The target is UPF0336 protein TWT_721 from Tropheryma whipplei.

Target sequence: MTQKVEFPPRHVTEEKLMEFARAVHTQNKIYHSTAAATSSGYPGLVAVPTFGAVWVGQILEYIISSDLNIDYSHIVHGEQHFLYKRPIFAGDILRPILRIKRDRAFGNARQIVLEVTLLSEGSNDDVLVMTITLIVRGKA

Starting nanobody, numbered sequentially along the chain: EVQLVESGGGLVQPGRSLTLSCAASGFTVSDYTMGWYRQAPGKQRELVAAIGKSWEVYADSVKGRFTISRDNAKNSIYLQMNSLRPEDTALYYCAAKKTRKLKRYWGQGTQVTVSS

All structures and changes in binding described here are computed, not measured.

Round 1 makes p.Arg104Leu in CDR3, and predicted affinity turns out lower than for the starting design, which remains the reference. Arg104 hydrogen-bonds to the backbone of target Ser65 and Ser66 and forms a salt bridge with target Asp67. The leucine variant cannot be placed reliably on the target, so its contacts are unknown. A shorter, branched side chain may fit poorly where this target helix gives way to a loop.

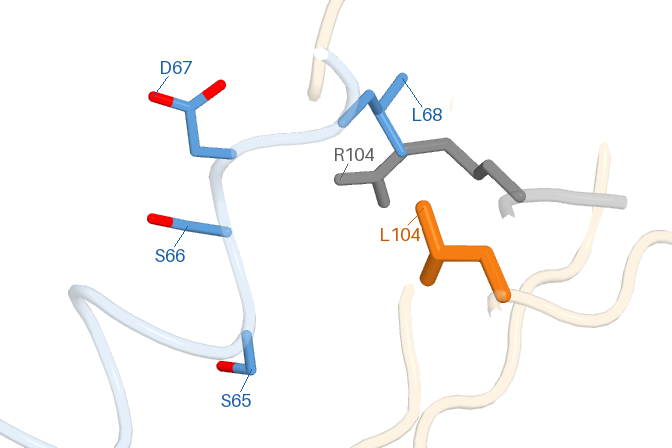
The site of p.Arg104Leu, with the old side chain in gray, the new one in orange, and target Ser65, Ser66, Asp67 and Leu68 in blue. Each close-up shows one of several predicted models, with close polar atoms joined by dashes; the description keeps to bonds found in a majority of the models.

Round 2 compares p.Thr99Leu in CDR3 with the reference, and the computed outcome is strongly positive for binding. Threonine touches only target Ile64, whereas leucine lies against both Ile64 and Glu61. The larger hydrophobic side chain probably covers this face of the helix better, outweighing the loss of binder Ser54's hydrogen bonds to target Gln58 and Glu61. This variant becomes the reference.

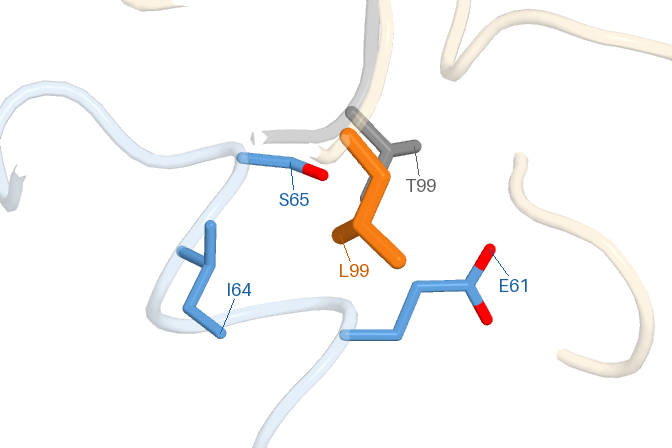
The site of p.Thr99Leu, with target Glu61, Ile64 and Ser65.

In round 3, p.Arg104Met is predicted to leave the nanobody binding about as tightly as the reference. Methionine gives up arginine's hydrogen bonds and salt bridge but rests against target Ser66 and Asp67. Elsewhere, binder Glu46 and Leu47 gain hydrogen bonds to target Gln3, while binder Thr33 and Lys53 lose theirs to the helix. The even trade suggests that a positive charge is dispensable here. The reference keeps Arg104.

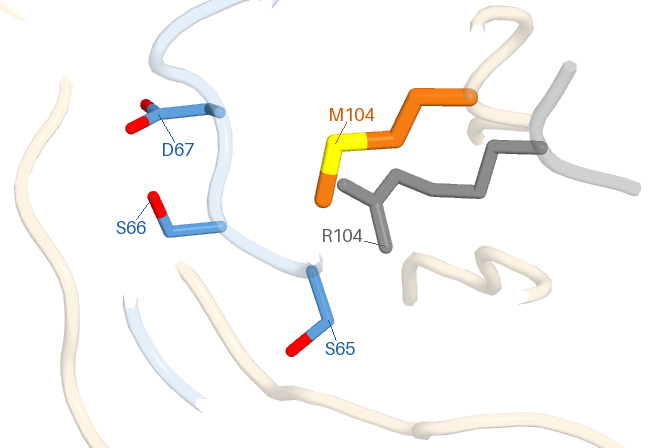
The site of p.Arg104Met, with target Ser65, Ser66 and Asp67.

Round 4 makes p.Val57Phe in CDR2, which is expected to impair binding severely. Valine sits against a hydrophobic patch formed by target Val5, Phe7 and Tyr62. No dependable binding arrangement emerges with phenylalanine, plausibly because its ring is too bulky for the space. The mutation is dropped.

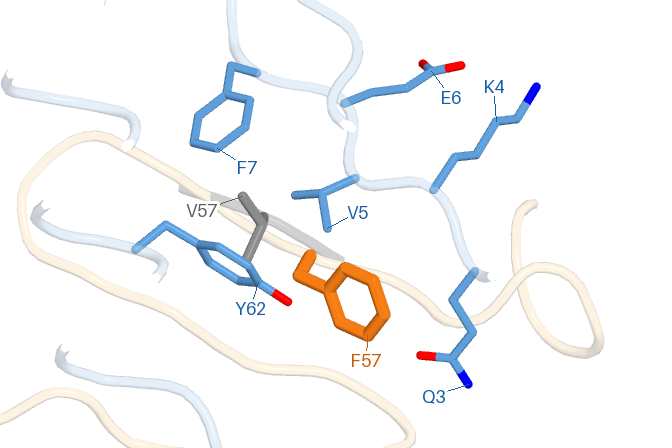
The site of p.Val57Phe, with target residues including Val5, Phe7 and Tyr62.

In round 5, modelled affinity following p.Arg100Val in CDR3 is essentially unchanged. Arginine both touches target Tyr72 and hydrogen-bonds to it, while valine keeps only the touch. That bond seems to contribute little, and the variant also tolerates losing binder Tyr37's contacts with target Asp67. Arg100 stays in the reference.

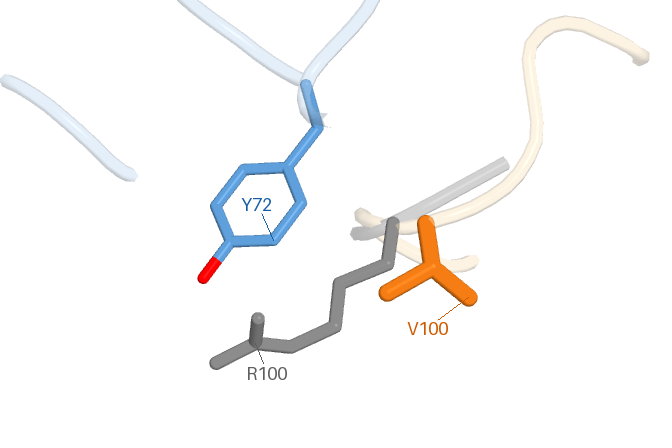
The site of p.Arg100Val, with target Tyr72.

Round 6 sets p.Lys53Ser in CDR2 against the reference, with a computed outcome that is positive for binding. Lysine bonds to target Glu61 only through its backbone and forms no salt bridge despite its charge. Serine keeps the backbone bond and adds another from its hydroxyl, so a short donor appears better placed to meet the carboxylate. Binder Thr33 loses its hydrogen bond to target Ser65, but Ser53 is carried forward.

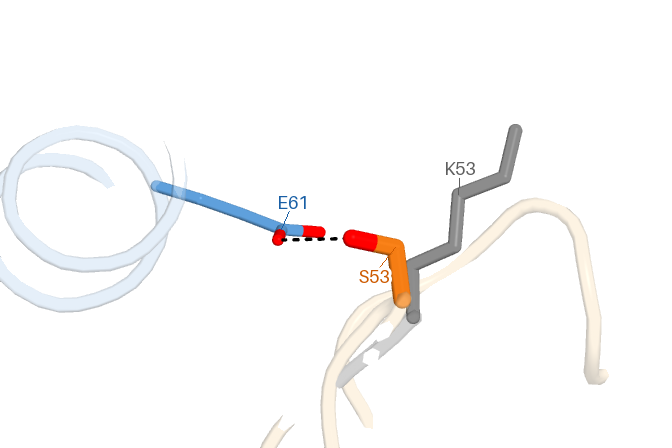
The site of p.Lys53Ser, with target Glu61.

In round 7, p.Glu56Ile in CDR2 is predicted to leave the nanobody binding far less tightly. Glutamate only grazes target Glu6, Phe7 and Pro8, and isoleucine makes similarly faint contact with Glu6 and Pro8. Farther off, binder Arg100 stops resting against target Tyr72, while binder Thr33 and Trp55 gain contacts with target Ser65. These small shifts do not explain so large a drop. The reference is unchanged.

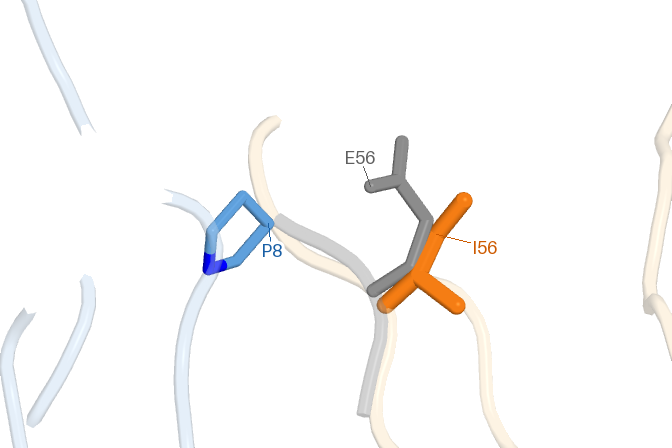
The site of p.Glu56Ile, with target Pro8.

Round 8 makes p.Trp55Leu in CDR2, which is expected to impair binding. Tryptophan spreads across target Phe7, Gln58, Glu61 and Tyr62 and hydrogen-bonds to Glu61. Leucine loses that bond and the Gln58 contact. The nanobody also shifts on the target, and its Ser53 loses the backbone bond to target Glu61. A broad aromatic face may be what steadies this loop, and Trp55 is retained.

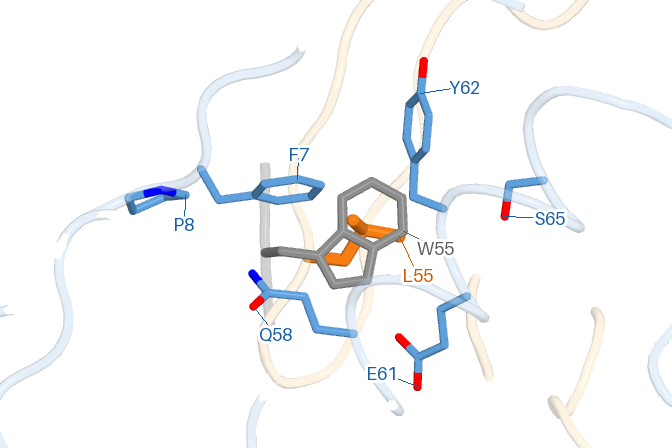
The site of p.Trp55Leu, with target residues including Phe7, Gln58, Glu61 and Tyr62.

In round 9, predicted affinity following p.Trp55Phe turns out lower. Phenylalanine still meets target Phe7, Glu61 and Tyr62 and adds Ser65, but it no longer reaches Gln58 and has no ring nitrogen to bond with Glu61. Binder Ser54 picks up contacts with target Gln58, apparently too little compensation with the rest of the loop as it stands. The reference again keeps Trp55.

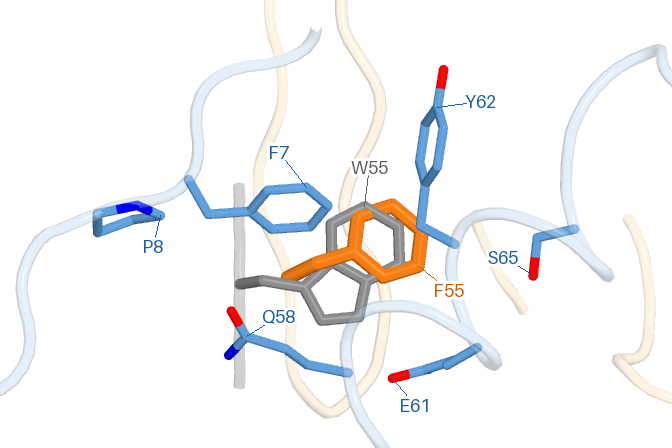
The site of p.Trp55Phe, with target residues including Phe7, Glu61, Tyr62 and Ser65.

Round 10 compares p.Ser53Lys+p.Leu99Thr+p.Arg104Met with the reference, and the computed outcome is strongly negative for binding. The modelled complex is too uncertain for its contacts to be read. Undoing the mutations from rounds 2 and 6 presumably costs the serine hydroxyl's bond to target Glu61 and leucine's coverage of the helix, although this round cannot divide the loss among the three mutations. None is adopted.

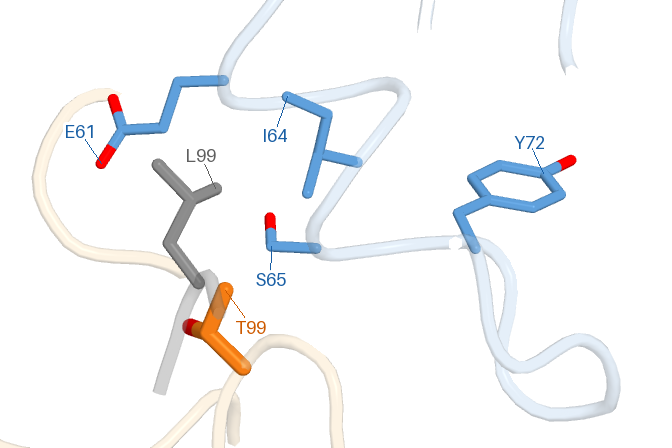
The site of p.Leu99Thr, with target Glu61, Ile64, Ser65 and Tyr72.

In round 11, p.Ser53Asp is predicted to leave the nanobody binding much less tightly. Aspartate keeps the backbone hydrogen bond to target Glu61 but loses the side-chain one. It also brings a negative charge near that glutamate, so repulsion probably compounds the loss of a donor. New hydrogen bonds elsewhere, including binder Ser54 to target Gln58, do not make up for it. Ser53 stays.

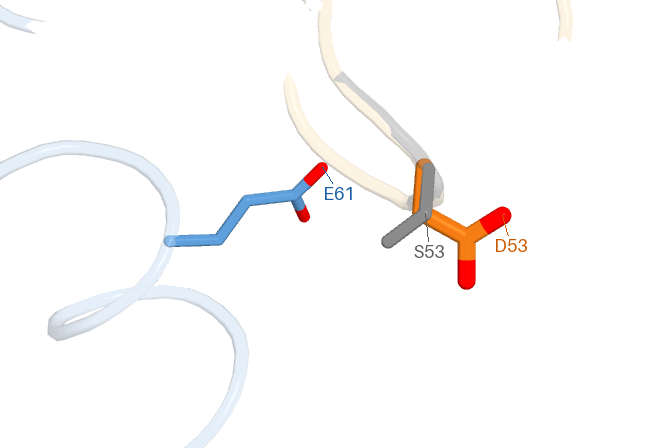
The site of p.Ser53Asp, with target Glu61.

Round 12 makes p.Val57Ala, which is expected to weaken binding. Alanine still touches target Phe7 and Tyr62 but falls short of Val5. Binder Leu47 and Ala50 gain contacts on the same patch, while target Asp67 loses its hydrogen bond from binder Tyr37 and its salt bridge with binder Arg104. Taken with round 4, this suggests that valine is about the size this version of the loop accommodates, and the reference keeps it.

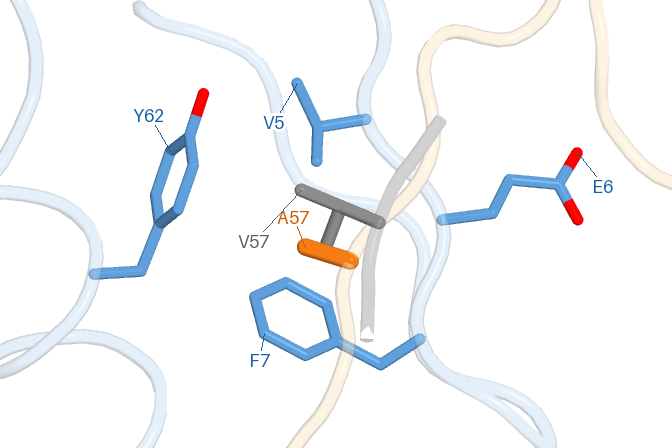
The site of p.Val57Ala, with target Val5, Glu6, Phe7 and Tyr62.

In round 13, modelled affinity following p.Trp55Phe+p.Glu56Ile+p.Val57Ala turns out slightly higher. Phe55 lies against target Phe7, Glu61 and Tyr62 without tryptophan's hydrogen bond, Ile56 now sits firmly against target Pro8, and Ala57 touches target Phe7 and Tyr62 but not Val5. Binder Ser54 gains backbone and side-chain hydrogen bonds to target Glu61, and binder Leu47 reaches target Tyr62. Target Asp67 loses the same polar contacts as in round 12.

Each of these mutations fares worse alone against the same reference, so their effects do not simply add. The three neighbours may let the loop settle differently when changed together, and none can be credited separately. The triple variant becomes the reference.

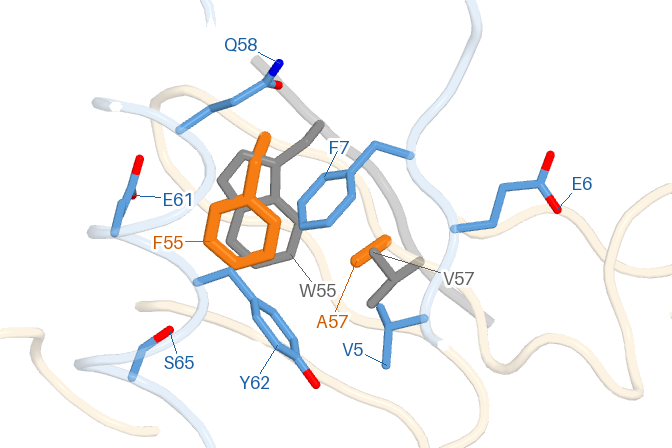
The sites of p.Trp55Phe+p.Val57Ala, with target residues including Val5, Phe7, Glu61 and Tyr62.

Round 14 sets p.Ser54Thr in CDR2 against the reference, and the computed outcome is roughly flat for binding. Threonine preserves serine's backbone and side-chain hydrogen bonds to target Glu61 and adds contact with Gln58. The shared hydroxyl seems to matter more than the extra methyl group. The reference keeps Ser54.

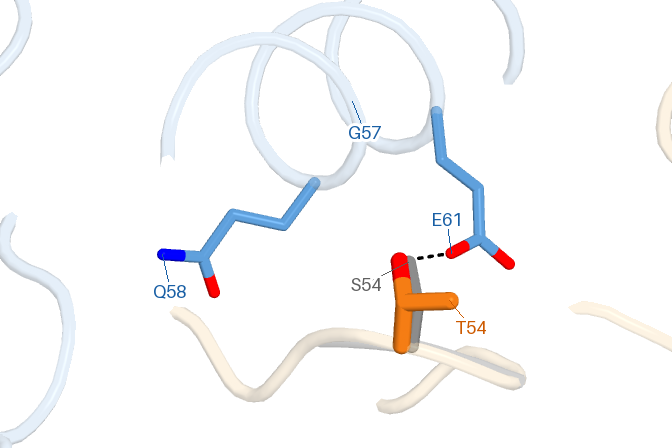
The site of p.Ser54Thr, with target Gly57, Gln58 and Glu61.

In round 15, p.Arg104Met is predicted to leave the nanobody binding slightly more tightly. In this reference, arginine bonds to the backbone of target Ser65 and Ser66 but already lacks its salt bridge, which may explain the difference from round 3. Methionine lies along target Ser66 and Asp67, and Asp67 gains a salt bridge with binder Arg45 and a bond from binder Tyr37 to its backbone. Binder Glu46 also bonds to target Gln3, although binder Ile56 and Ala57 draw away from target Pro8 and Tyr62, respectively. Met104 is carried forward.

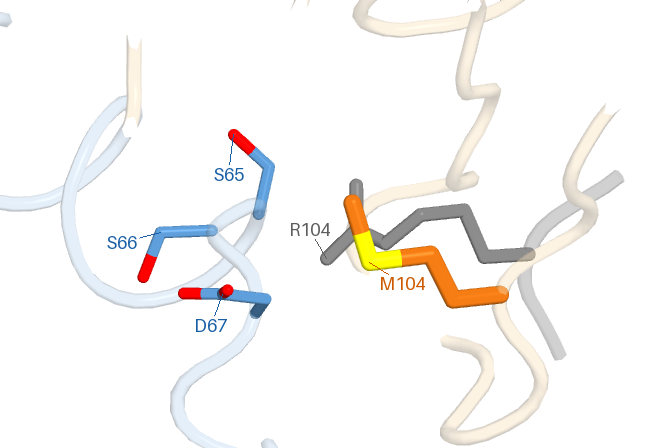
The site of p.Arg104Met, with target Ser65, Ser66 and Asp67.

Round 16 makes p.Phe55Leu, which is expected to impair binding severely. Phenylalanine contacts target Phe7, Glu61 and Tyr62, whereas the leucine variant has no trustworthy placement. As in round 8, an aliphatic side chain seems a poor substitute for a ring beside these target aromatics. The reference keeps Phe55.

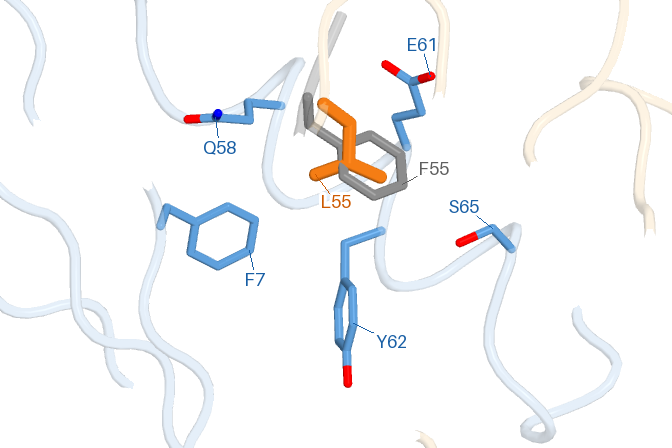
The site of p.Phe55Leu, with target residues including Phe7, Glu61 and Tyr62.

The best design overall is that of round 15, which carries p.Lys53Ser+p.Trp55Phe+p.Glu56Ile+p.Val57Ala+p.Thr99Leu+p.Arg104Met. Its predicted binding is far better than the starting design's, and its interface is modelled with confidence.

Its sequence: EVQLVESGGGLVQPGRSLTLSCAASGFTVSDYTMGWYRQAPGKQRELVAAIGSSFIAYADSVKGRFTISRDNAKNSIYLQMNSLRPEDTALYYCAAKKLRKLKMYWGQGTQVTVSS

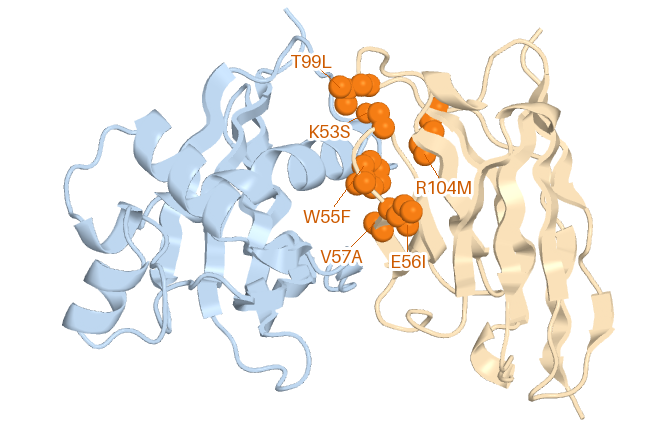
The whole final complex, with the target in pale blue, the binder in pale orange and the side chains that differ from the start as orange spheres.

The predictions favor a binder that covers the target helix around Glu61, Tyr62 and Ile64, together with the neighbouring strand at Val5 and Phe7. On the nanobody, that means hydrophobic leucine at 99, which gives the largest single gain, and an aromatic ring at 55. Small hydroxyl side chains suit the positions facing target Glu61: serine at 53, and serine or threonine at 54. Binder position 57 calls for a small hydrophobic residue, and 104 for a long, flexible one near target Ser66 and Asp67, with methionine slightly ahead where arginine lacks its salt bridge. Binder position 100 accepts either arginine or valine beside target Tyr72.

The predictions disfavor aspartate at binder position 53, leucine at 55 or 104, and phenylalanine at 57. Binder Phe55, Ile56 and Ala57 are favored as a set but not singly, so this stretch of CDR2 is best judged as a unit.